The binder covers a patch of beta strands and an adjoining loop on a bacterial secretion system C-terminal sorting domain-containing protein. Aromatic and aliphatic side chains lie on this surface, with several lysines around them.

Target sequence: MPSLFKSGQNYPNPFNPSTKIQYRIPNSGYVTLKIYDVLGEEVAALVNKEQAPGTYEINFNASNLTSGIYFYQLKSGNNIQVKKMMLLK

The starting binder is a nanobody: QVQLVESGGGLVQAGGSLRLSCAASGSIKGATLMGWYRQAPGKQRELVAVIILSEDPDYADSVEGRSTISSDNAKNTVYLQLSSLKPEDTAVYYCNAMNFDRDGKGGSDKYWGQGTQVTVSS

A model of the two together, with the target as the first chain:
């Protein structure tokens, strides 16, 4: 069983306009994967549901966003990880 | 609540280096994003560097190429190492901390320090 709560680095990075984010959930629970800009404003929610243990991959299309740094936060219960990604249009 | 205190600014000659410190008091739990911004006279505040504080690996990010951000989690302190300084780096440097929407109801918590002046002479 996966025992590690982990968000992977997006690939490709930098990206234009699409990238993939892989993550791992060790226990069943409510999972969020949300995207924020450098000012801390939420710009997308890619995952917002109950998920079983496993490894997942989500596509993110940023066609409507401007070039720059963005952050994605994976959260499940008390487990939180944040990663940086670079959109280059 | 979180209070941020910057230090380490001052006057330095071009080509020199400075290390800015930001000590946080209060609770900075979870994957707290901390960053350094700067504002030169007549310009808008701009991001210099950002680091993510979490129980998973710390990592430093820099958007300016001549700066390195790091953290000392035991002291709740974030550092900005500025190198190869130029007169155009003259600005007030601000520490920032953010917690993204922790309860799922929207809105991020954001905290700013009072700023520390960096002046680079030619």
């Amino acid at each position: 069983m996966p025992s590690l709560f982990k968000s992977g680095q997006n690939y490709p990075n930098p990206f234009n306009p699409s990238t993939k984010i892989q993550y791992r959930i060790p226990n069943s629970g409510y999972v969020t994967l949300k995207i924020y800009d450098v000012l801390g404003e939420e710009v997308a929610a890619l995952v917002n549901k109950e998920q079983a243990p496993g490894t997942y991959e989500i596509n993110f299309n940023a066609s409507n966003l401007t070039s720059g740094i963005y952050f994605y936060q994976l959260k499940s219960g008390n487990n939180i990880q944040v990663k940086k990604m670079m959109l280059l249009k | 609540q979180v209070q941020l205190v910057e230090s380490g600014g001052g006057l330095v000659q071009a080509g020199g280096s400075l290390r800015l410190s930001c000590a946080a008091s209060g609770s900075i739990k979870g994957a707290t994003l901390m960053g350094w911004y700067r504002q030169a006279p007549g310009k808008q505040r701009e991001l210099v560097a950002v680091i993510i504080l979490s129980e998973d690996p710390d990592y430093a990010d820099s958007v300016e190429g001549r700066s390195t951000i790091s953290s000392d989690n035991a002291k709740n302190t974030v550092y900005l190492q500025l190198s190869s300084l130029k007169p155009e780096d003259t600005a007030v440097y601000y520490c920032n901390a953010m917690n993204f929407d922790r309860d799922g109801k929207g809105g991020s918590d954001k905290y700013w320090g009072q700023g520390t002046q960096v002046t680079v002479s030619s």

Numbering is sequential along each chain, not by an antibody scheme. All structures here are computed, and so is every verdict on binding; nothing is measured. Each variant is compared with the template, meaning the best design so far.

At the start, binder L33 and V50 rest on target F71, while A31 and I52 meet target V82. From the framework, Y37 and L47 engage target V38. CDR3 stretches from the target's L39-G40-E41 loop across the strands to K34 and K75.

For the M98N, F100I, K110E variant, predicted binding is far worse, with no reliable pose. In the template's CDR3, M98 lies against target L39, F100 spans target Y36, G40, F71, Q73 and V82, and K110 forms a salt bridge with target E41. Losing nonpolar surface and facing an acid with an acid are both plausible costs.

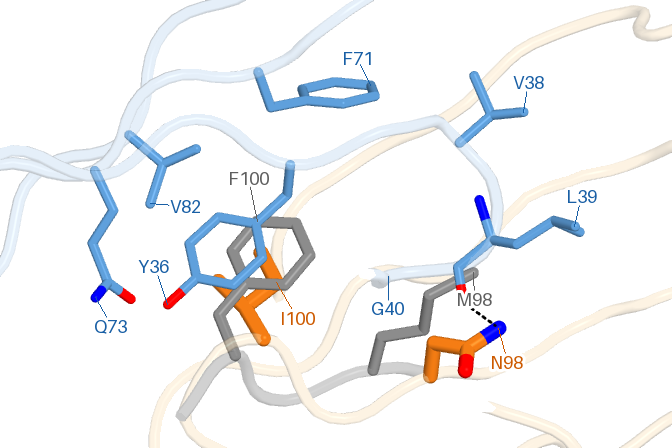
Binder F100I and M98N near target Y36, L39 and F71, with old side chains gray, new ones orange and target residues blue. In every panel, a dashed line is a polar contact in that particular model; the text goes by what most predictions agree on, which may be fewer bonds.

Together, V50E, D101I and K110R greatly weaken predicted binding, and the complex cannot be placed with confidence. V50E brings a charge to a CDR2 site against target F71, and D101I removes the acid paired with target K34. K110R keeps its charge, but its own effect is hidden.

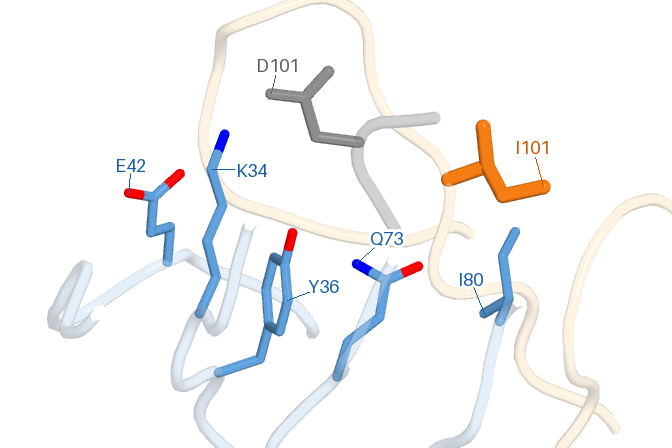
Binder D101I beside target K34, Y36 and E42.

Carrying E55D, D58E and S108T, the binder forms a stronger predicted interaction, and this becomes the template. In CDR3, T108 keeps the serine's hydrogen bond to the backbone of target G40 and adds packing there, plausibly through its extra methyl. Neither CDR2 acid has a steady contact before or after. The gain belongs to the set, and comes despite binder F100 leaving target G40 and R102 losing its backbone hydrogen bond to target K75.

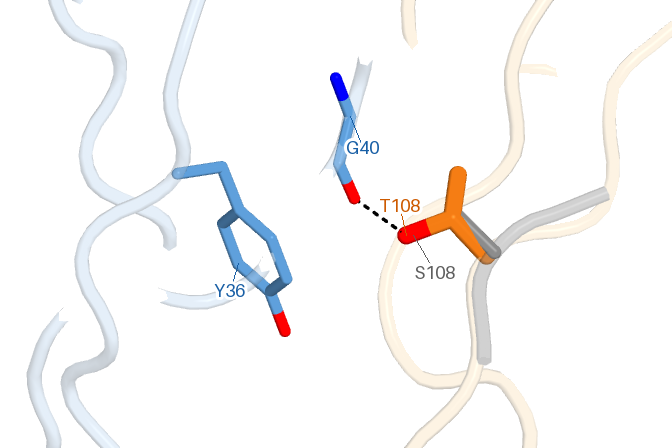
Binder S108T beside target Y36 and G40.

I52V, S54P and G104P render the binder much weaker in the prediction, leaving no dependable pose. I52 in CDR2 lies along target V82, K83 and K84, and valine has less reach. S54 and G104 only graze the target, but prolines there could force their loops out of shape.

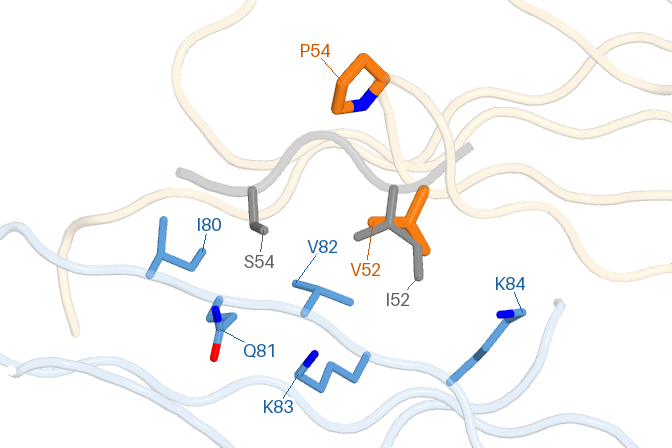
Binder I52V and S54P along the target strand from I80 to K84.

The computed consequence of S54Q, D55G and F100L is a loss. L100 keeps the backbone hydrogen bond to target Q73 and the packing on Y36, but no longer packs against F71, Q73 or V82. Leucine probably covers this broad patch less well than a flat ring. Binder Q54 only brushes target I80, and G55 has no steady contact.

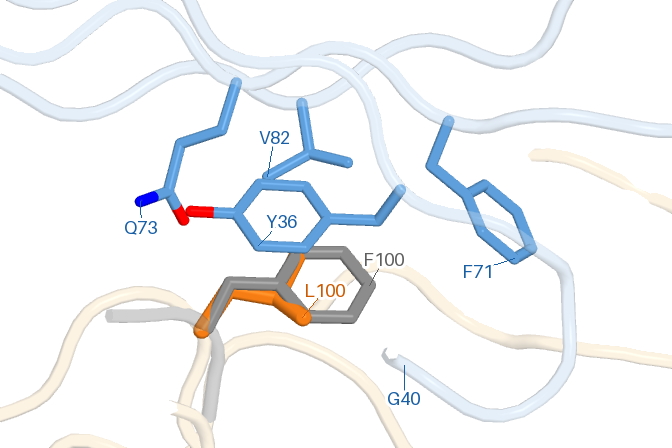
Binder F100L among target Y36, F71, Q73 and V82.

For the S54Q, F100L, R102Y variant, predicted binding is worse. Binder Q54 gains a hydrogen bond to the backbone of target V82, while Y102 loses the arginine's faint contact with target K75. L100 reaches target Y36 and V82, but again lacks the ring's packing against F71 and Q73.

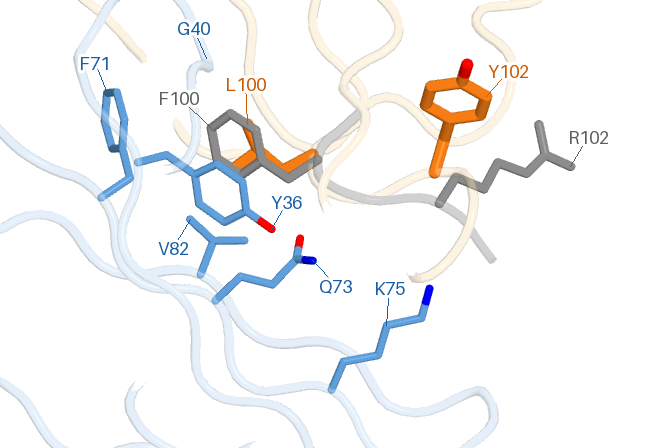
Binder F100L and R102Y with target Y36, F71, Q73 and K75.

Combining S54G, D55G and F100L weakens modelled binding. Neither glycine holds a steady contact, binder L47 comes off target V38, and I52 comes off target K83. L100 once more misses target F71. That recurring gap suggests the ring matters, although F100L is never tested alone.

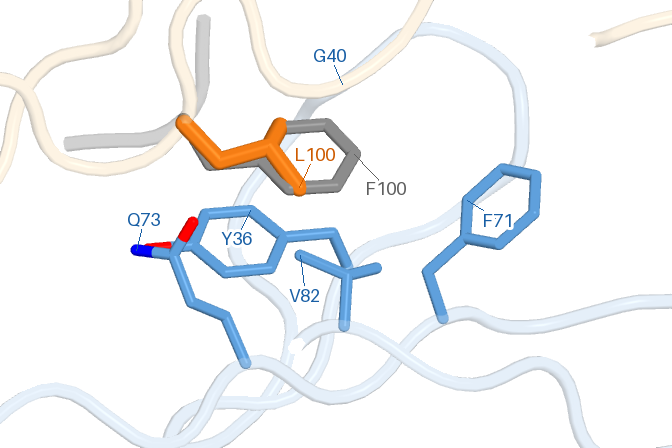
Binder F100L facing target Y36, F71 and V82.

With L33I, I52F and R102N, the predicted interaction is weaker than the template's. Binder I33 still meets target F71 and F52 still lies along V82 to K84, while N102 loses a marginal contact with K75. The pose shifts, giving binder M98 and D101 new packing but pulling T32 off target V82 and T108 off target G40. The reshaped side chains may seat the binder differently even with the same partners.

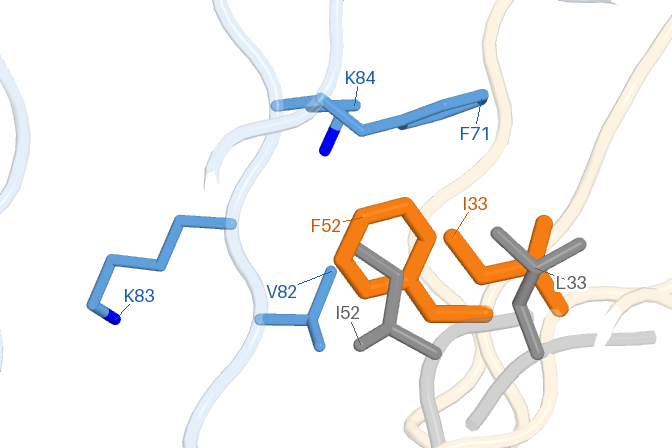
Binder I52F and L33I against target F71, V82, K83 and K84.

L33E, I52F and D56R leave the binder far weaker by prediction, without a trustworthy pose. I52F still allowed a pose in the previous variant, so suspicion falls on the others. L33E puts a carboxylate in CDR1 against target F71, where it would be costly to bury, and D56R reverses a charge that has no steady partner.

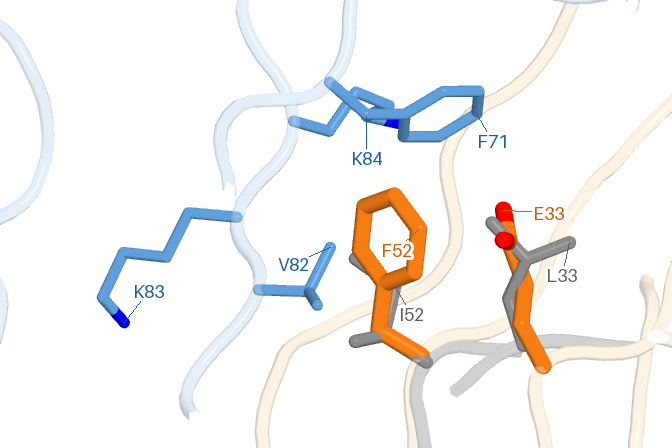
Binder I52F and L33E near target F71 and V82, with the variant laid onto the template's pose.

M98K, D101E and K110P bring a large predicted loss, and no convincing pose emerges. Lysine puts a charge where binder M98 packs against target L39 and G40. Proline can replace neither K110's hydrogen bond to the target L39 backbone nor its salt bridge with E41. D101E keeps the acid facing target K34, so it may be the mildest edit.

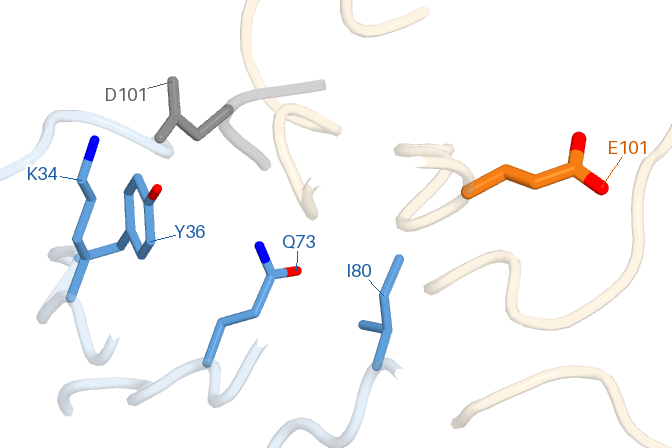
Binder D101E near target K34 and Y36, with the variant laid onto the template's pose.

For the S54G, D55S, K105T variant, the interface is predicted to bind worse. Binder position 54 loses its light touch on target V82, S55 picks one up, and I52 slips off target K83. Position 105 has no steady contact either way. These small changes don't clearly explain the result.

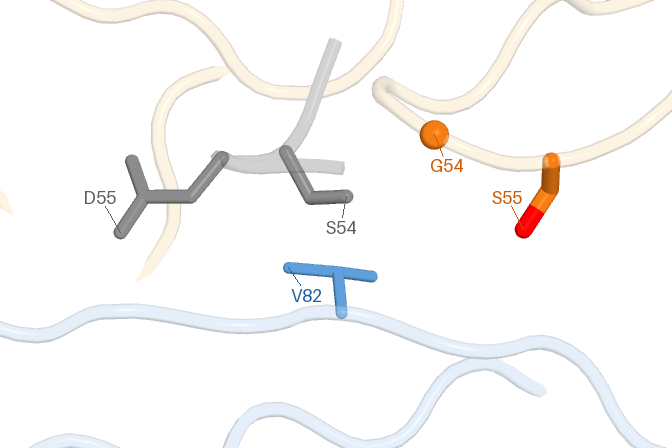
Binder D55S and S54G near target V82, with the old binder laid onto the new pose.

T32E, F100L and D101N in the binder sharply weaken computed binding, and the pose becomes uncertain. Earlier F100L variants kept a pose, so the added edits probably contribute. T32E puts a charge against target V82, and D101N keeps roughly the aspartate's shape but removes the charge that pairs with target K34.

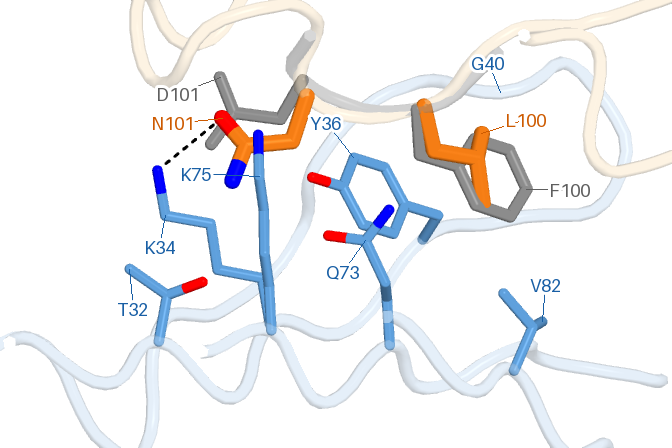
Binder F100L and D101N with target K34, Y36, Q73 and V82.

Carrying I52M, D56G and D101H, the binder has a far weaker predicted interaction and no settled pose. Methionine replaces a compact, branched side chain along target V82 to K84 with a flexible one, and histidine cannot stand in for the acid at target K34. Binder D56 has no steady contact to lose, though glycine could loosen CDR2.

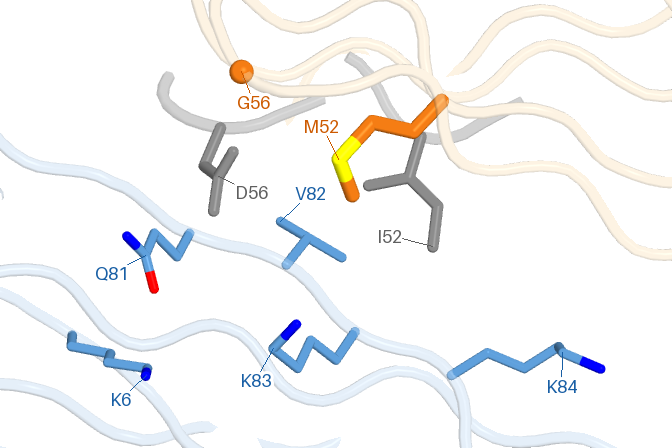
Binder I52M and D56G near the target strand from Q81 to K84.

G30S, M34V and S54G make the binder much stronger in the prediction, and this becomes the template. Neither CDR1 position contacts the target steadily, and G54 only skims target V82 and K83. The gains appear next door: binder D55 packs against target K83 and hydrogen-bonds to the K84 backbone, while the P57 backbone also bonds to K84. Meanwhile binder V50 leaves target F71, I52 leaves K83 and F100 leaves V82.

Glycine may let CDR2 settle against this strand. Yet S54G also appears in two losing variants, both of which replace D55, so any benefit seems to depend on that aspartate or on the CDR1 edits.

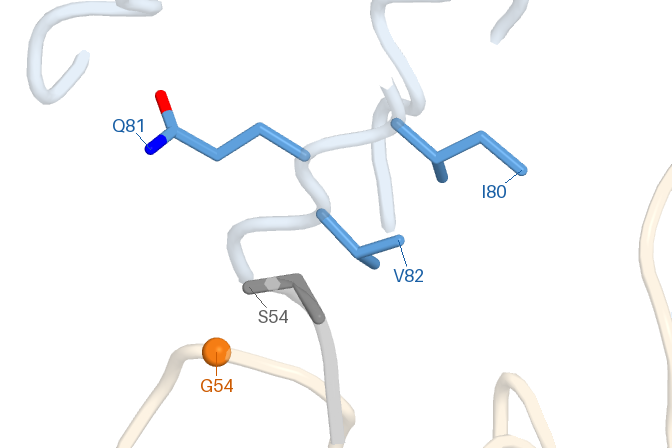
Binder S54G beside target I80, Q81 and V82.

The predicted consequence of R102N, D103G and G106F is a large loss. In this template, R102 makes a backbone hydrogen bond to target K75 and packs against I80, and asparagine does neither. Positions 103 and 106 lose their faint contacts. The hold of binder D55 and P57 on target K83 and K84 also goes, suggesting that changes in CDR3 can unseat CDR2.

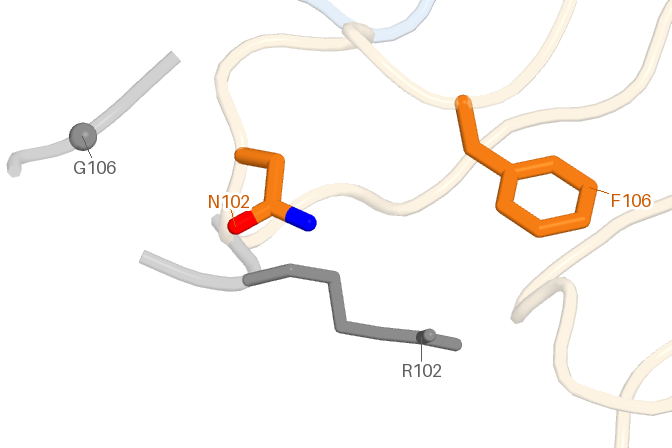
Binder R102N and G106F, with the old binder laid onto the new pose and no target residue close enough to draw.

For the T32D, L33W, G54A variant, modelled binding is far worse. W33 reaches target V38 and G40 as well as F71, but D32 loses target V82 and A54 has no steady contact. The pose shifts: binder L53 and F100 find new packing, while I52 leaves target K84 and D55 loses its grip on K83 and K84. The bulky tryptophan may gain its contacts by displacing the rest of the binder.

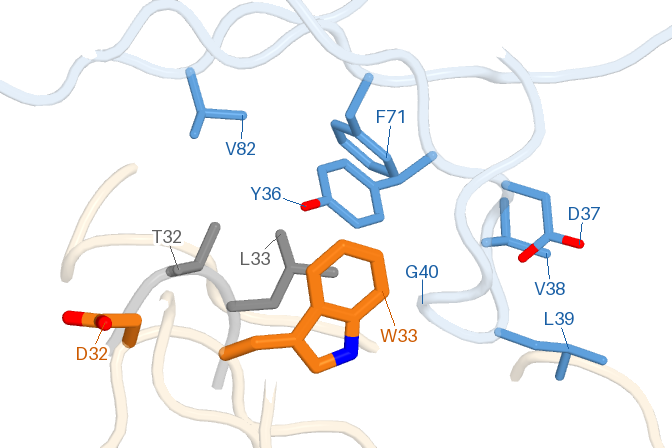
Binder L33W and T32D near target V38, G40, F71 and V82.

E58R, D101F and G106D greatly weaken predicted binding, with no credible pose. In this template, E58 packs against target I69 and K84 and forms a salt bridge with that lysine, so arginine would set like charges together. D101F removes the salt bridge with target K34, and G106D alters a glycine that only grazes K34. Losing both charge pairs is a likely cause.

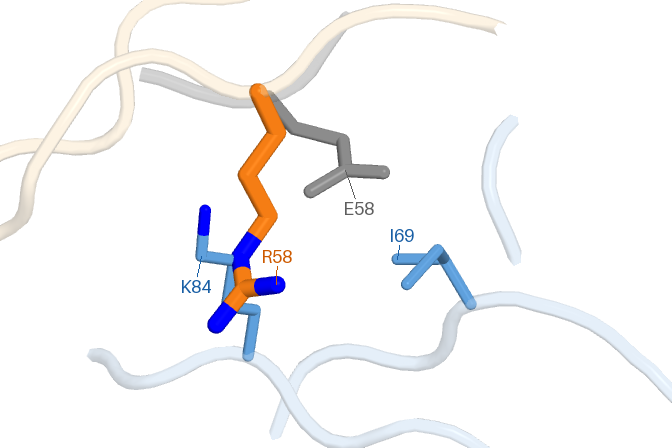
Binder E58R by target I69 and K84, with the variant laid onto the template's pose.

With G54V, D55Y and D56L, the computed interaction is far weaker than the template's. Y55 packs against target Q81 instead of holding K83 and K84, and V54 and L56 have no steady contacts. Binder I52 and P57 lose target K84 and Y37 comes off target L39, though V50 regains F71. Bulky hydrophobic residues seem a poor fit for this turn beside the target's lysines.

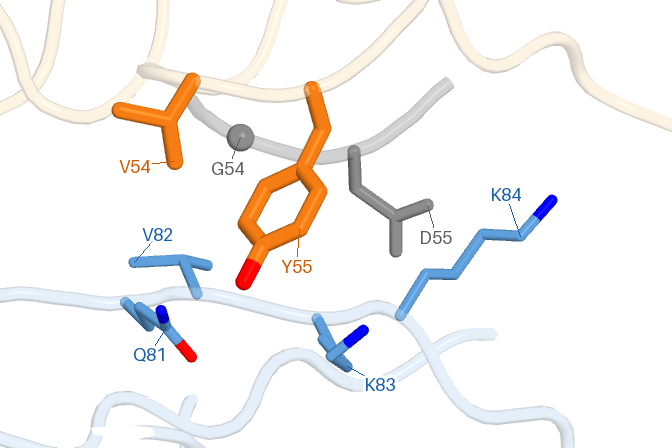
Binder G54V and D55Y along target Q81 to K84.

T32K, P57T and M98Y render the binder much weaker by prediction, and no pose is well supported. Lysine brings a charge to the contact with target V82, and tyrosine may crowd the methionine's place against target L39 and G40. P57 bonds to target K84 through its backbone, which threonine could also do, but the loop would lose the proline's rigidity.

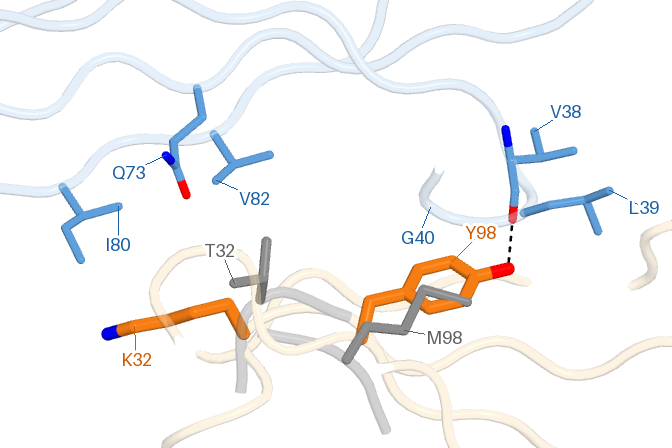
Binder M98Y and T32K near target L39, G40 and V82.

The best design overall carries G30S, M34V, S54G, E55D, D58E and S108T. Its predicted binding is far better than the starting nanobody's, and its modelled interface is moderately confident.

Final sequence: QVQLVESGGGLVQAGGSLRLSCAASGSIKSATLVGWYRQAPGKQRELVAVIILGDDPEYADSVEGRSTISSDNAKNTVYLQLSSLKPEDTAVYYCNAMNFDRDGKGGTDKYWGQGTQVTVSS

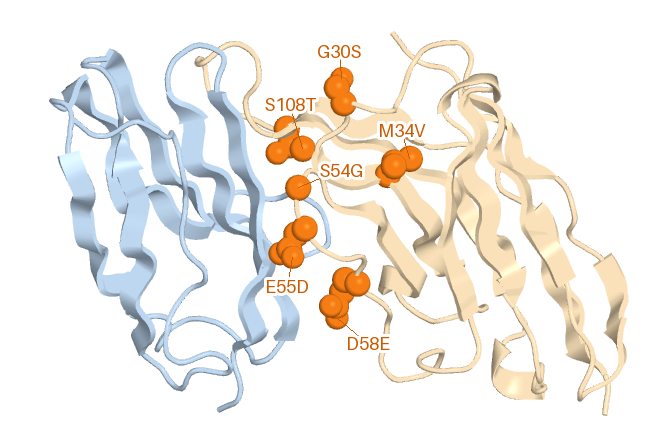
The final complex, with the target pale blue, the binder pale orange and side chains that differ from the start as orange spheres.

Since every variant combines edits, the preferences at single positions are inferences. Over target Y36, F71, Q73 and V82, the predictions favor an aromatic ring at binder 100, medium aliphatic side chains at 33 and 52, and a small uncharged residue at 32. At the target's V38 to E41 loop, they favor methionine at 98, threonine at 108 and lysine at 110, alongside framework Y37 and L47.

Around that center, the predictions favor D101 paired with target K34, R102 reaching target K75 and I80, and E58 paired with target K84. They also favor a compact CDR2 turn, with G54, D55 and P57 placed to hold the strand at target K83 and K84. What they argue against is charge on the nonpolar contacts, loss or reversal of the salt bridges, new prolines in the binding loops, and added bulk that gains a local contact while pulling CDR2 off its strand.